# Side-chain changes in a nanobody designed against a DUF3617 family protein

The target was a DUF3617 family protein from Alphaproteobacteria.

Target sequence: MRVKTVAFFALSTSLLSAGVFCGTASADDETVLMQLYGQRSWYMSCEIEQADGDRIASRERGRGAESFGRIAAQSVEFGLCDYSVAENGMLRVTLMLDDSTLDCPFTITEDGLCRAYFSGGSTGSFTLQPVSVTGSDTGS

Starting nanobody, numbered sequentially: EVQLVESGGGLVQAGGSLRLFCAASGFTLSSYITAWLRQAPGKRREWVALIKTDGKTYYADSVKDRFTISRDNAKNTVSLQMNSLKPEDTAIYFCARVDGHYFDLWGQGTQVTVSS

Co-folded model of the target and the binder:
């Protein structure tokens, strides 16, 4: 059977009402757009317009020594994300741009990951925008 | 020097309409993404409407079908037509330019107040 409710812990009787974590979705062919790892308190809120005109509003937050989150979306036409990190915290954001048409708003790592580290006390915003390049090299 | 200047804000009754204008100087608006954002007292700034260089438009759910963003390339302006206004629309409205993936130029903002 699938585990639909991945609670942080079974310590709270109310974890089911507020803490339904989307991470119970099947991981095989996921439409995960963004992976989040952070320390202490952090917050990420994205409003995403998909190519079919559907809009997704996703909010993730974490606290404690470390925590994970993810935001799912597909066929992104445009997105706007706002983040906040507590003074003693950290947030690492990784965009999953495999077959995506999105341009990376961060730094591309050596193995092709679109990734940013936001230090404690940081707040800010970034957009998610398609690449409008027609001459991209995909050969070899 | 480059700047954005908003105008057209004011007091309006619920159900009414307002049209905001954003005039650019020192650069060509159609070469950039332009957005309207708003900030209500005690709340985070939120985006409202956006127009891309190709003219395609995007709206936040809270304003979809009530607000219309448009660009006049001859006048180098972007406007926001706001219909069926609600008290929740009360905010300072900002025009902003996106360069790359980030907002790099902001206007001073114009106050919109919707009375019930």
């Amino acid at each position: 059977m699938r585990v639909k409710t991945v609670a942080f812990f079974a310590l709270s009787t109310s974890l089911l009402s507020a803490g339904v974590f989307c991470g119970t979705a099947s991981a095989d062919d996921e439409t995960v757009l963004m992976q989040l790892y952070g320390q202490r308190s952090w917050y990420m809120s994205c409003e995403i317009e998909q190519a079919d005109g559907d809009r997704i509003a996703s909010r993730e937050r974490g606290r404690g020594a470390e925590s994970f989150g993810r935001i799912a979306a597909q066929s992104v036409e445009f997105g706007l994300c706002d983040y906040s990190v507590a003074e003693n915290g950290m947030l690492r954001v990784t965009l999953m741009l495999d077959d995506s048409t999105l341009d990376c708003p961060f730094t591309i790592t050596e193995d092709g990951l679109c990734r940013a580290y936001f230090s404690g006390g940081s707040t800010g915003s970034f957009t998610l925008q398609p690449v409008s390049v027609t001459g991209s090299d995909t050969g070899s | 020097e480059v700047q954005l200047v908003e105008s057209g804000g004011g007091l309006v009754q619920a159900g009414g309409s307002l049209r905001l204008f954003c005039a650019a100087s020192g650069f060509t608006l159609s070469s950039y993404i332009t957005a309207w954002l708003r900030q209500a007292p005690g709340k985070r700034r939120e985006w409202v409407a956006l127009i891309k260089t190709d003219g395609k438009t995007y709206y936040a759910d809270s304003v979809k079908d009530r607000f219309t963003i448009s660009r006049d390339n001859a006048k180098n302006t972007v406007s926001l037509q706001m219909n069926s206004l609600k008290p929740e629309d009360t905010a300072i409205y900002f025009c902003a330019r996106v360069d790359g993936h980030y907002f790099d130029l902001w206007g001073q903002g114009t106050q919109v107040t919707v009375s019930s």

All structures and outcomes here were predicted by computation, and none was checked experimentally.

## 1. Asp54→Asn + Tyr102→Phe

The binder's Asp54, in CDR2, made no lasting contact, while Tyr102, in CDR3, hydrogen-bonded to the backbone of target Pro105 and rested against Phe126. Together, the changes were predicted to strengthen binding, and this mutant became the parent sequence. Asn54 remained uninvolved, and Phe102 lay against target Phe106 and Phe126. Aromatic packing may have repaid the lost hydrogen bond, although neither change was tested alone.

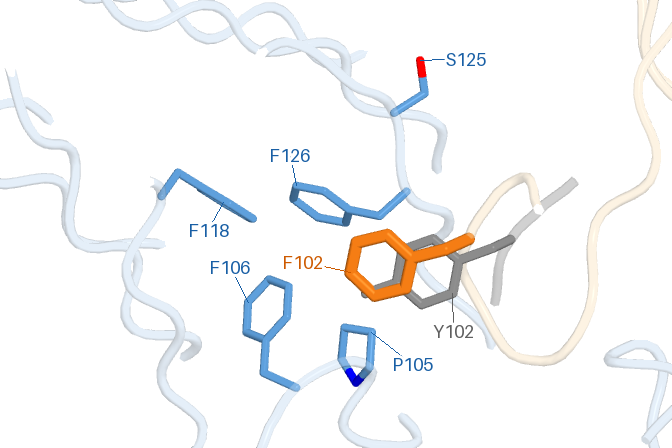
Tyr102→Phe, with the old side chain gray, the new one orange, and target residues including Pro105, Phe106 and Phe126 blue. In every panel, a dashed line is a polar contact in that particular model; some don't hold up in repeat predictions, and the text doesn't count them.

## 2. Lys52→Leu + Thr53→Arg

In CDR2, Lys52 leaned on target Phe78 and Thr53 grazed Ser136. Modelled affinity was on par with that of the parent sequence, which was retained. Leucine kept the Phe78 contact, apparently standing in for lysine's hydrocarbon stem. Arg53 hydrogen-bonded to the backbone of target Val133, without evident net benefit.

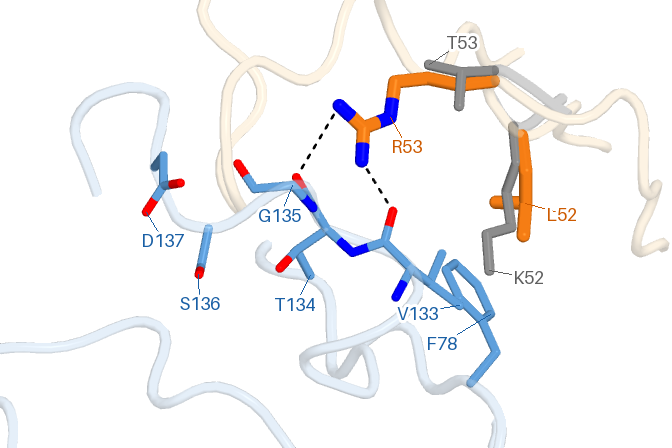
Lys52→Leu + Thr53→Arg near target Phe78, Val133 and Ser136.

## 3. Val98→Pro + Asp104→Met

In CDR3, Val98 brushed target Thr127, and Asp104 had no stable partner. The changes produced a predicted loss in binding and were dropped. The mutant could not be placed reliably on the target. Proline may have distorted the loop, but removing the aspartate could also have mattered.

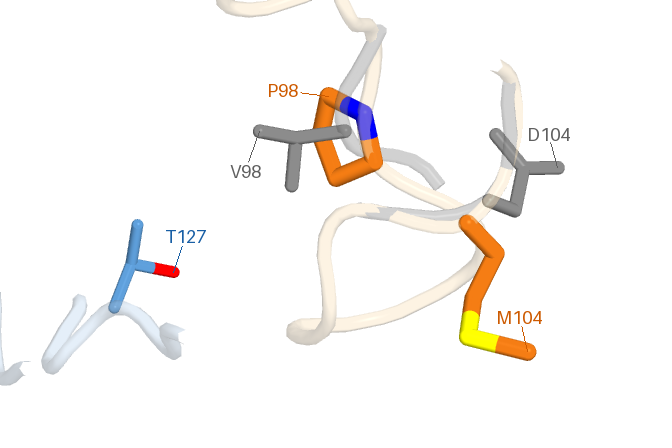
Val98→Pro + Asp104→Met, with target Thr127.

## 4. Val98→Ser

This change altered only the valine beside target Thr127. The mutant was predicted to bind less avidly than the parent sequence and was discarded. Again, no dependable binding arrangement emerged. So marginal a contact hardly explained the loss; valine's nonpolar bulk perhaps supported CDR3 from within.

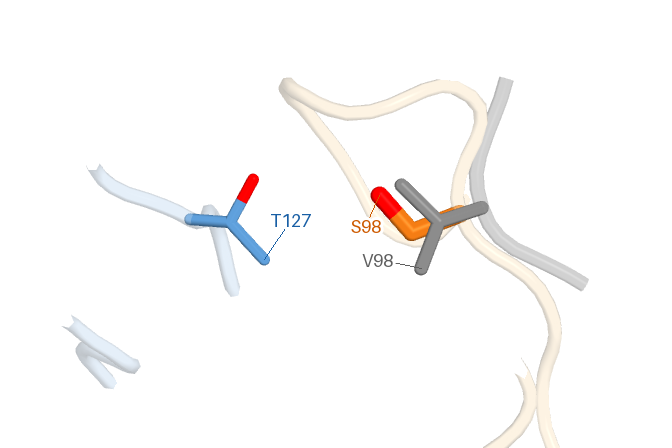
Val98→Ser, with target Thr127.

## 5. Tyr58→Thr

Tyr58, in CDR2, lay against target Glu49 and Phe78. Threonine was predicted to leave binding about the same and was not adopted. It only skimmed target Glu49 and Arg55, suggesting that the tyrosine ring had contributed little in this setting.

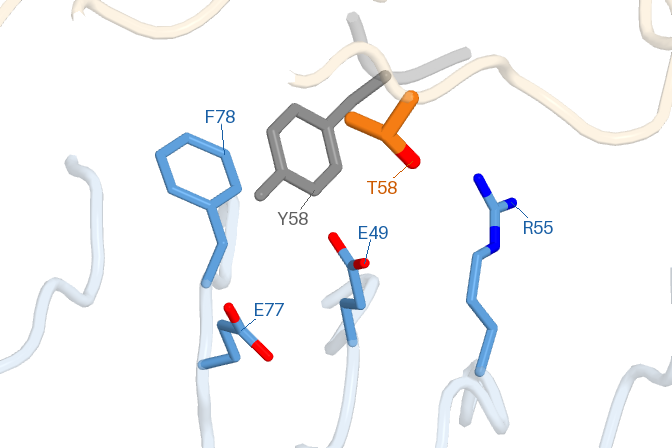
Tyr58→Thr near target Glu49, Arg55 and Phe78.

## 6. Tyr58→Trp

The same tyrosine, resting on target Glu49 and Phe78, was replaced by a larger ring. Computed affinity improved greatly, making this mutant the parent sequence. Trp58 spread over target Glu47, Glu49, Arg55, Phe78, Gly79 and Leu80 and hydrogen-bonded to Glu49. The binder's Ile33 also reached Phe78, and its Lys52 formed a salt bridge with Glu49. The broad indole probably covered strand surface that tyrosine and threonine could not span.

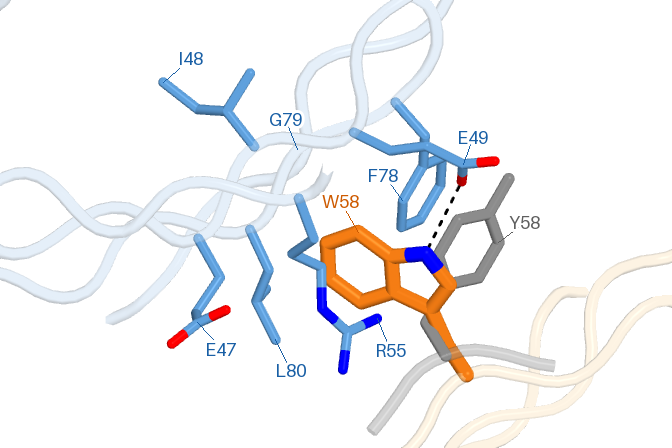
Tyr58→Trp among target Glu47, Glu49, Arg55, Phe78 and Leu80.

## 7. Ile33→Pro + Leu50→Met

Ile33 in CDR1 and Leu50 in CDR2 both pressed on target Phe78. Replacing them produced a large predicted loss in binding, so the parent sequence stood. Met50 kept its contact, but Pro33 made none that lasted, and the binder's Phe102 left target Phe106. Poorer coverage of Phe78 or backbone strain from proline could have been responsible.

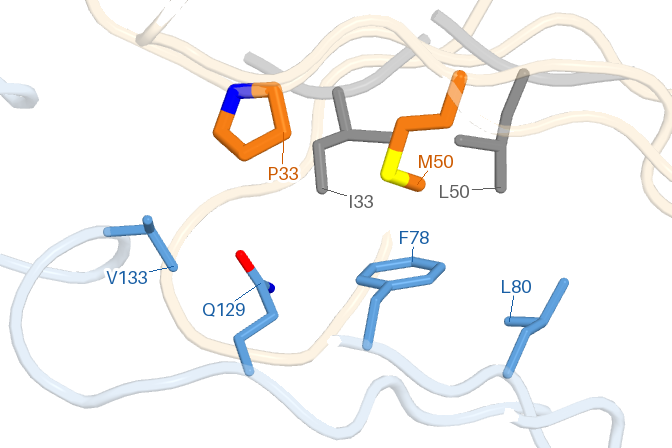
Ile33→Pro + Leu50→Met near target Phe78 and Leu80.

## 8. Phe102→Tyr + Phe103→Tyr

In CDR3, Phe102 touched target Phe106 and Phe126, while Phe103 touched Leu80 and Ser125. The mutant was expected to bind about as well as the parent sequence and was set aside. Tyr102 traded target Phe106 for a hydrogen bond to the Pro105 backbone, Tyr103 lost Leu80, and the binder's His101 lost a backbone hydrogen bond to Thr127. Polar gains may have offset the losses, cautioning against crediting Phe102 alone for mutant 1.

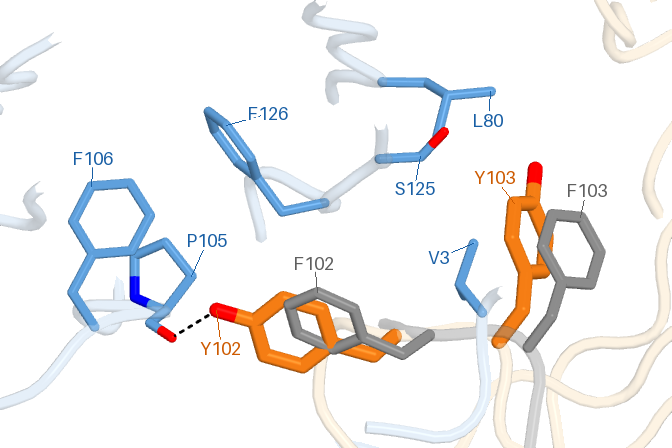
Phe102→Tyr + Phe103→Tyr near target Leu80, Pro105, Phe106 and Phe126.

## 9. Ile33→Phe

Ile33 sat against target Phe78. Phenylalanine was predicted to weaken binding sharply and was not kept. Its ring met both Phe78 and Gln129 on the target, so the contacts did not explain the decline. Crowding within the binder was one possibility.

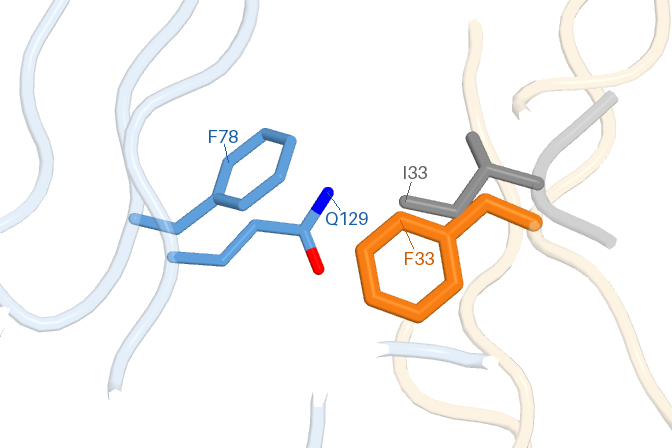
Ile33→Phe beside target Phe78 and Gln129.

## 10. Gly100→Arg

The backbone of Gly100, in CDR3, hydrogen-bonded to target Gln129. Modelled affinity stayed level with that of the parent sequence, which remained in place. Arg100 made backbone hydrogen bonds to target Thr127 and Gln129, while the binder's Asp61 lost its salt bridge with Arg55. Position 100 seemed to act through its main chain, leaving little for a side chain to add.

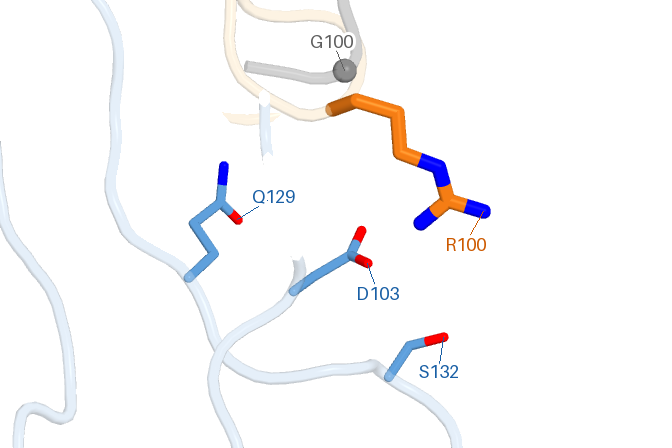
Gly100→Arg near target Asp103, Gln129 and Ser132.

## 11. Ile33→Phe + Val98→Ala

Ile33 contacted target Phe78, while Val98 lightly touched Thr127 and Gln129. The pair produced a predicted gain in binding and was carried forward as the parent sequence. Phe33 met target Phe78 and Gln129, and Ala98 made no persistent contact. The binder shifted, bringing its Trp47 onto target Ser125 and its Phe102 onto Phe118. It also gave up the Lys52 and Trp58 interactions with target Glu49, and its Lys64 approached the like-charged Arg55.

Comparison with mutant 9 showed that Phe33 was favorable only alongside Val98→Ala. The smaller alanine plausibly made room for the ring, which in turn filled the space valine had vacated.

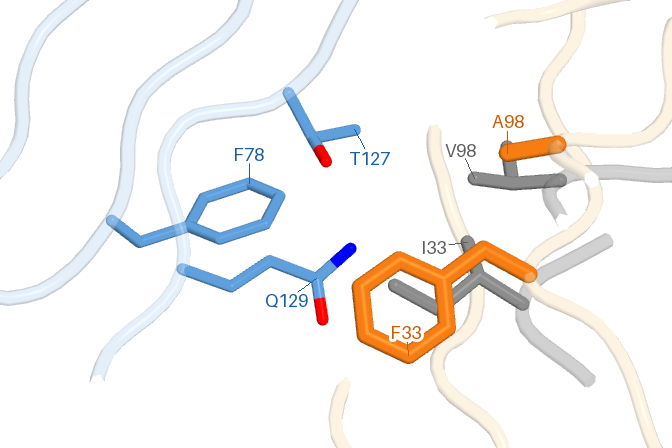
Ile33→Phe + Val98→Ala near target Phe78, Thr127 and Gln129.

## 12. Trp58→Tyr

Trp58 now covered target Glu47, Arg55, Phe78 and Leu80. The tyrosine mutant was predicted to bind far less avidly, so tryptophan stayed. Tyr58 reached only target Glu49 and Phe78. Despite new contacts elsewhere, the binder's Phe33 lost Phe78, its Trp47 lost Ser125, and its Phe103 lost a backbone hydrogen bond to Ser125. The indole evidently helped seat the wider interface.

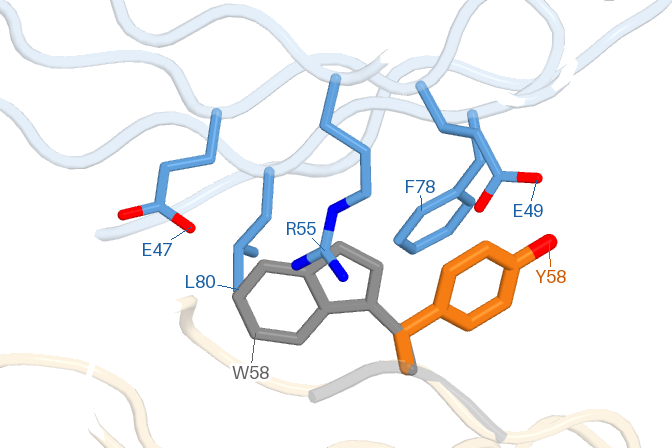
Trp58→Tyr among target Glu47, Glu49, Arg55, Phe78 and Leu80.

## 13. Phe33→Asn

Phe33 bridged target Phe78 and Gln129. Asparagine was predicted to weaken binding greatly and was rejected. It left Phe78 and scarcely reached Gln129. A small polar side chain probably could neither cover the target's ring nor fill the space allowed by the binder's Ala98.

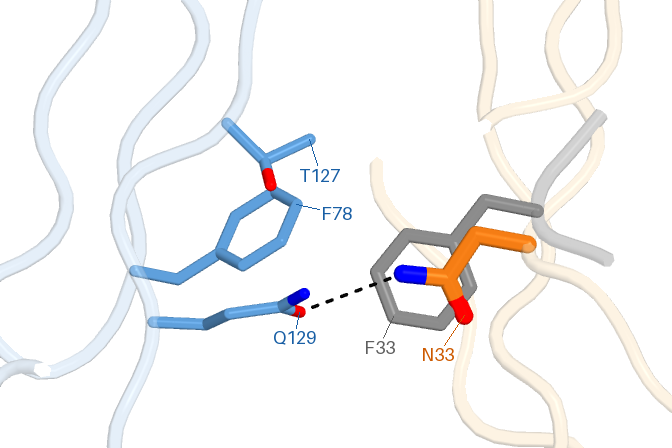
Phe33→Asn near target Phe78 and Gln129.

## 14. Leu50→Ile

Leu50 touched both Phe78 and Leu80 on the target. Computed affinity declined relative to the parent sequence, and leucine was retained. Ile50 reached only Leu80, and the binder's Phe103 lost target Phe126. Since the two side chains are isomers, shape likely mattered: isoleucine branches nearer the backbone.

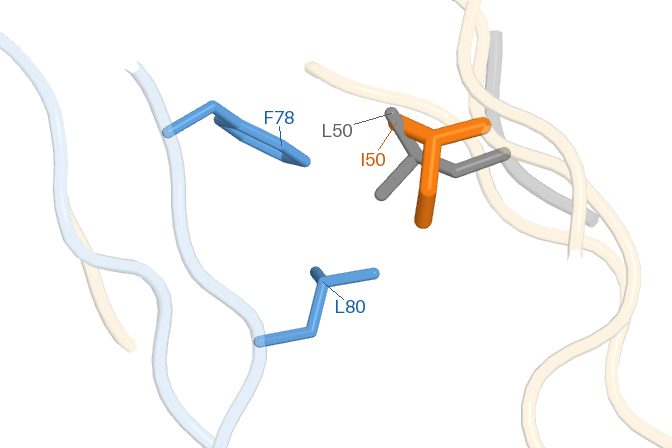
Leu50→Ile beside target Phe78 and Leu80.

## 15. Lys52→Asn + Tyr59→Met

In CDR2, Lys52 rested on target Phe78, and the Tyr59 backbone hydrogen-bonded to Arg55. The changes produced a large predicted loss in binding and were abandoned. Met59 preserved the backbone bond, but Asn52 disengaged. The binder's His101 rearranged its bonding to target Thr127, and its Phe103 left Phe126. Losing nonpolar contact at 52 was a plausible cause, since leucine had been tolerated there, though Met59 could not be excluded.

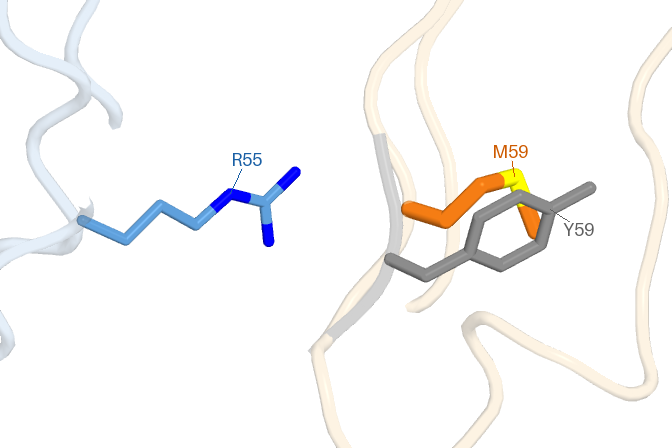
Tyr59→Met beside target Arg55.

## 16. Phe33→Leu + Leu50→Met

Phe33 and Leu50 shared target Phe78 and also touched Gln129 and Leu80, respectively. The mutant was expected to bind much less avidly than the parent sequence and went no further. Met50 kept both contacts, whereas Leu33 lost Gln129. The binder's Trp58 also left target Glu47, and its Phe103 left Phe126. Hydrophobicity alone apparently did not preserve the fit.

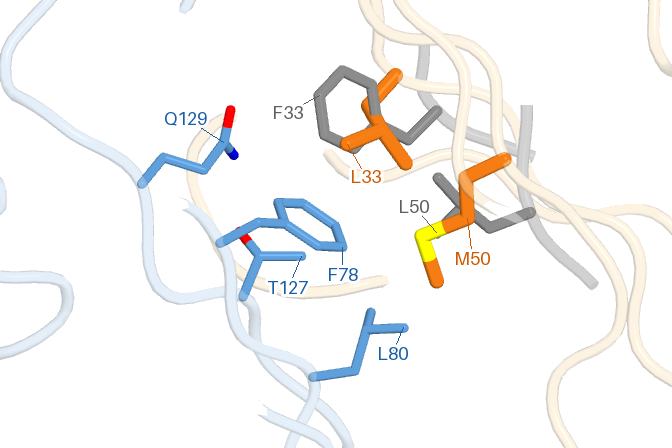
Phe33→Leu + Leu50→Met near target Phe78, Leu80 and Gln129.

## 17. Trp58→Gln + Tyr59→Gln

Trp58 spanned target Glu47, Arg55, Phe78 and Leu80, while Tyr59 bonded to Arg55 through its backbone. The glutamines were predicted to weaken binding severely and were not kept. No credible placement on the target was found. Losing the indole was a likely cause, given mutant 12, but the change at 59 may have contributed.

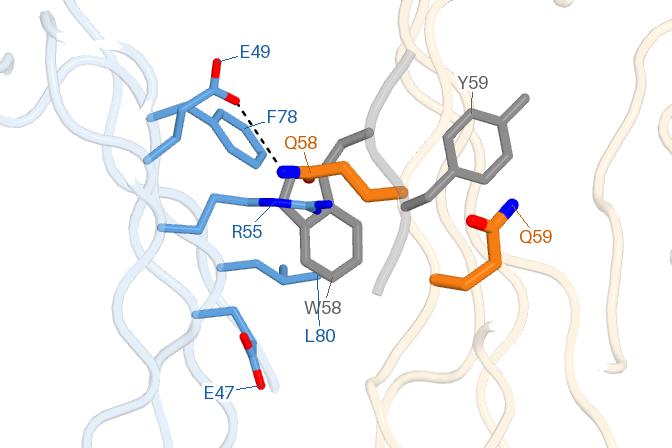
Trp58→Gln + Tyr59→Gln, with target Glu47, Arg55, Phe78 and Leu80.

## 18. Phe33→Ser + Leu50→Phe

Phe33 lay on target Phe78 and Gln129, and Leu50 on Phe78 and Leu80. Modelled affinity fell far below that of the parent sequence, which was retained. Phe50 added target Thr127 to leucine's contacts, but Ser33 had no steady partner, and the binder's Gly100 lost its bond to Gln129. A ring at 50 seemingly could not replace the one at 33.

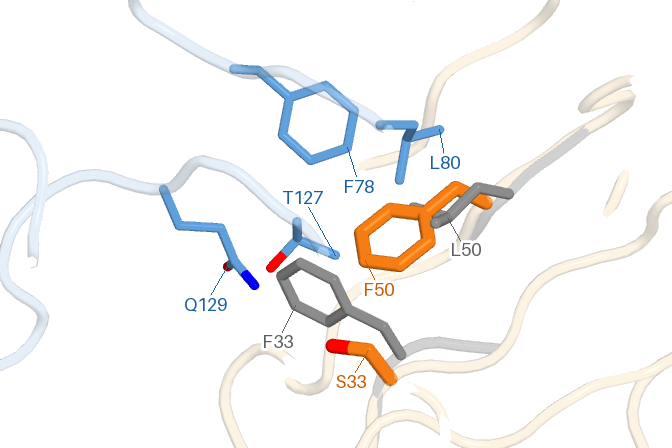
Phe33→Ser + Leu50→Phe near target Phe78, Leu80, Thr127 and Gln129.

## What the predictions favored

The best design was mutant 11, carrying Ile33→Phe + Asp54→Asn + Tyr58→Trp + Val98→Ala + Tyr102→Phe. It had a confidently modelled interface and was predicted to bind far better than the starting nanobody.

Final sequence: EVQLVESGGGLVQAGGSLRLFCAASGFTLSSYFTAWLRQAPGKRREWVALIKTNGKTWYADSVKDRFTISRDNAKNTVSLQMNSLKPEDTAIYFCARADGHFFDLWGQGTQVTVSS

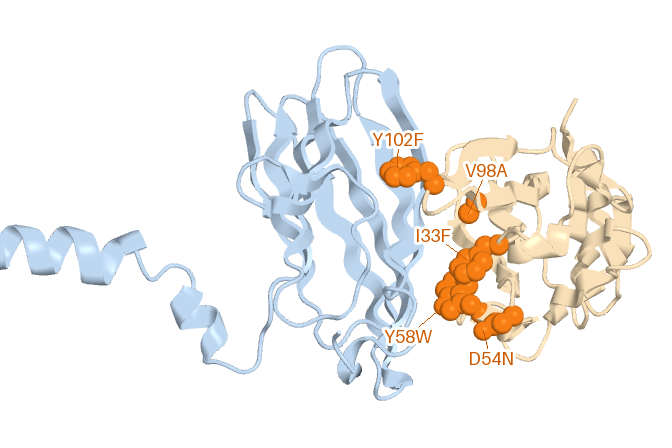
The final complex, with the target pale blue, the binder pale orange, and side chains differing from the start as orange spheres.

The predictions favored closely fitted nonpolar side chains around the target's strand residues Phe78 and Leu80. On the binder, that meant tryptophan at 58, leucine at 50, and phenylalanine at 33 paired with alanine at 98. Position 52 appeared to need a side chain with enough hydrocarbon to reach Phe78.

CDR3 held a second patch. Its His101 and Phe103 paired backbone to backbone with target Thr127 and Ser125, while its Phe102 lay among Pro105, Phe106, Phe118 and Phe126. Tyrosines at 102 and 103 were tolerated together, as was arginine at 100. The binder's framework Arg45 and Asp61 formed salt bridges with target Asp82 and Arg55, though neither was varied.

The predictions disfavored shrinking Trp58 or Phe33, placing isoleucine at 50, and combining Phe33 with Val98. Serine at 98 fared poorly, as did both mutants introducing proline. Added hydrogen bonds alone brought no clear predicted gain; the modelled interface chiefly rewarded side chains that fitted both the target and their own neighbors.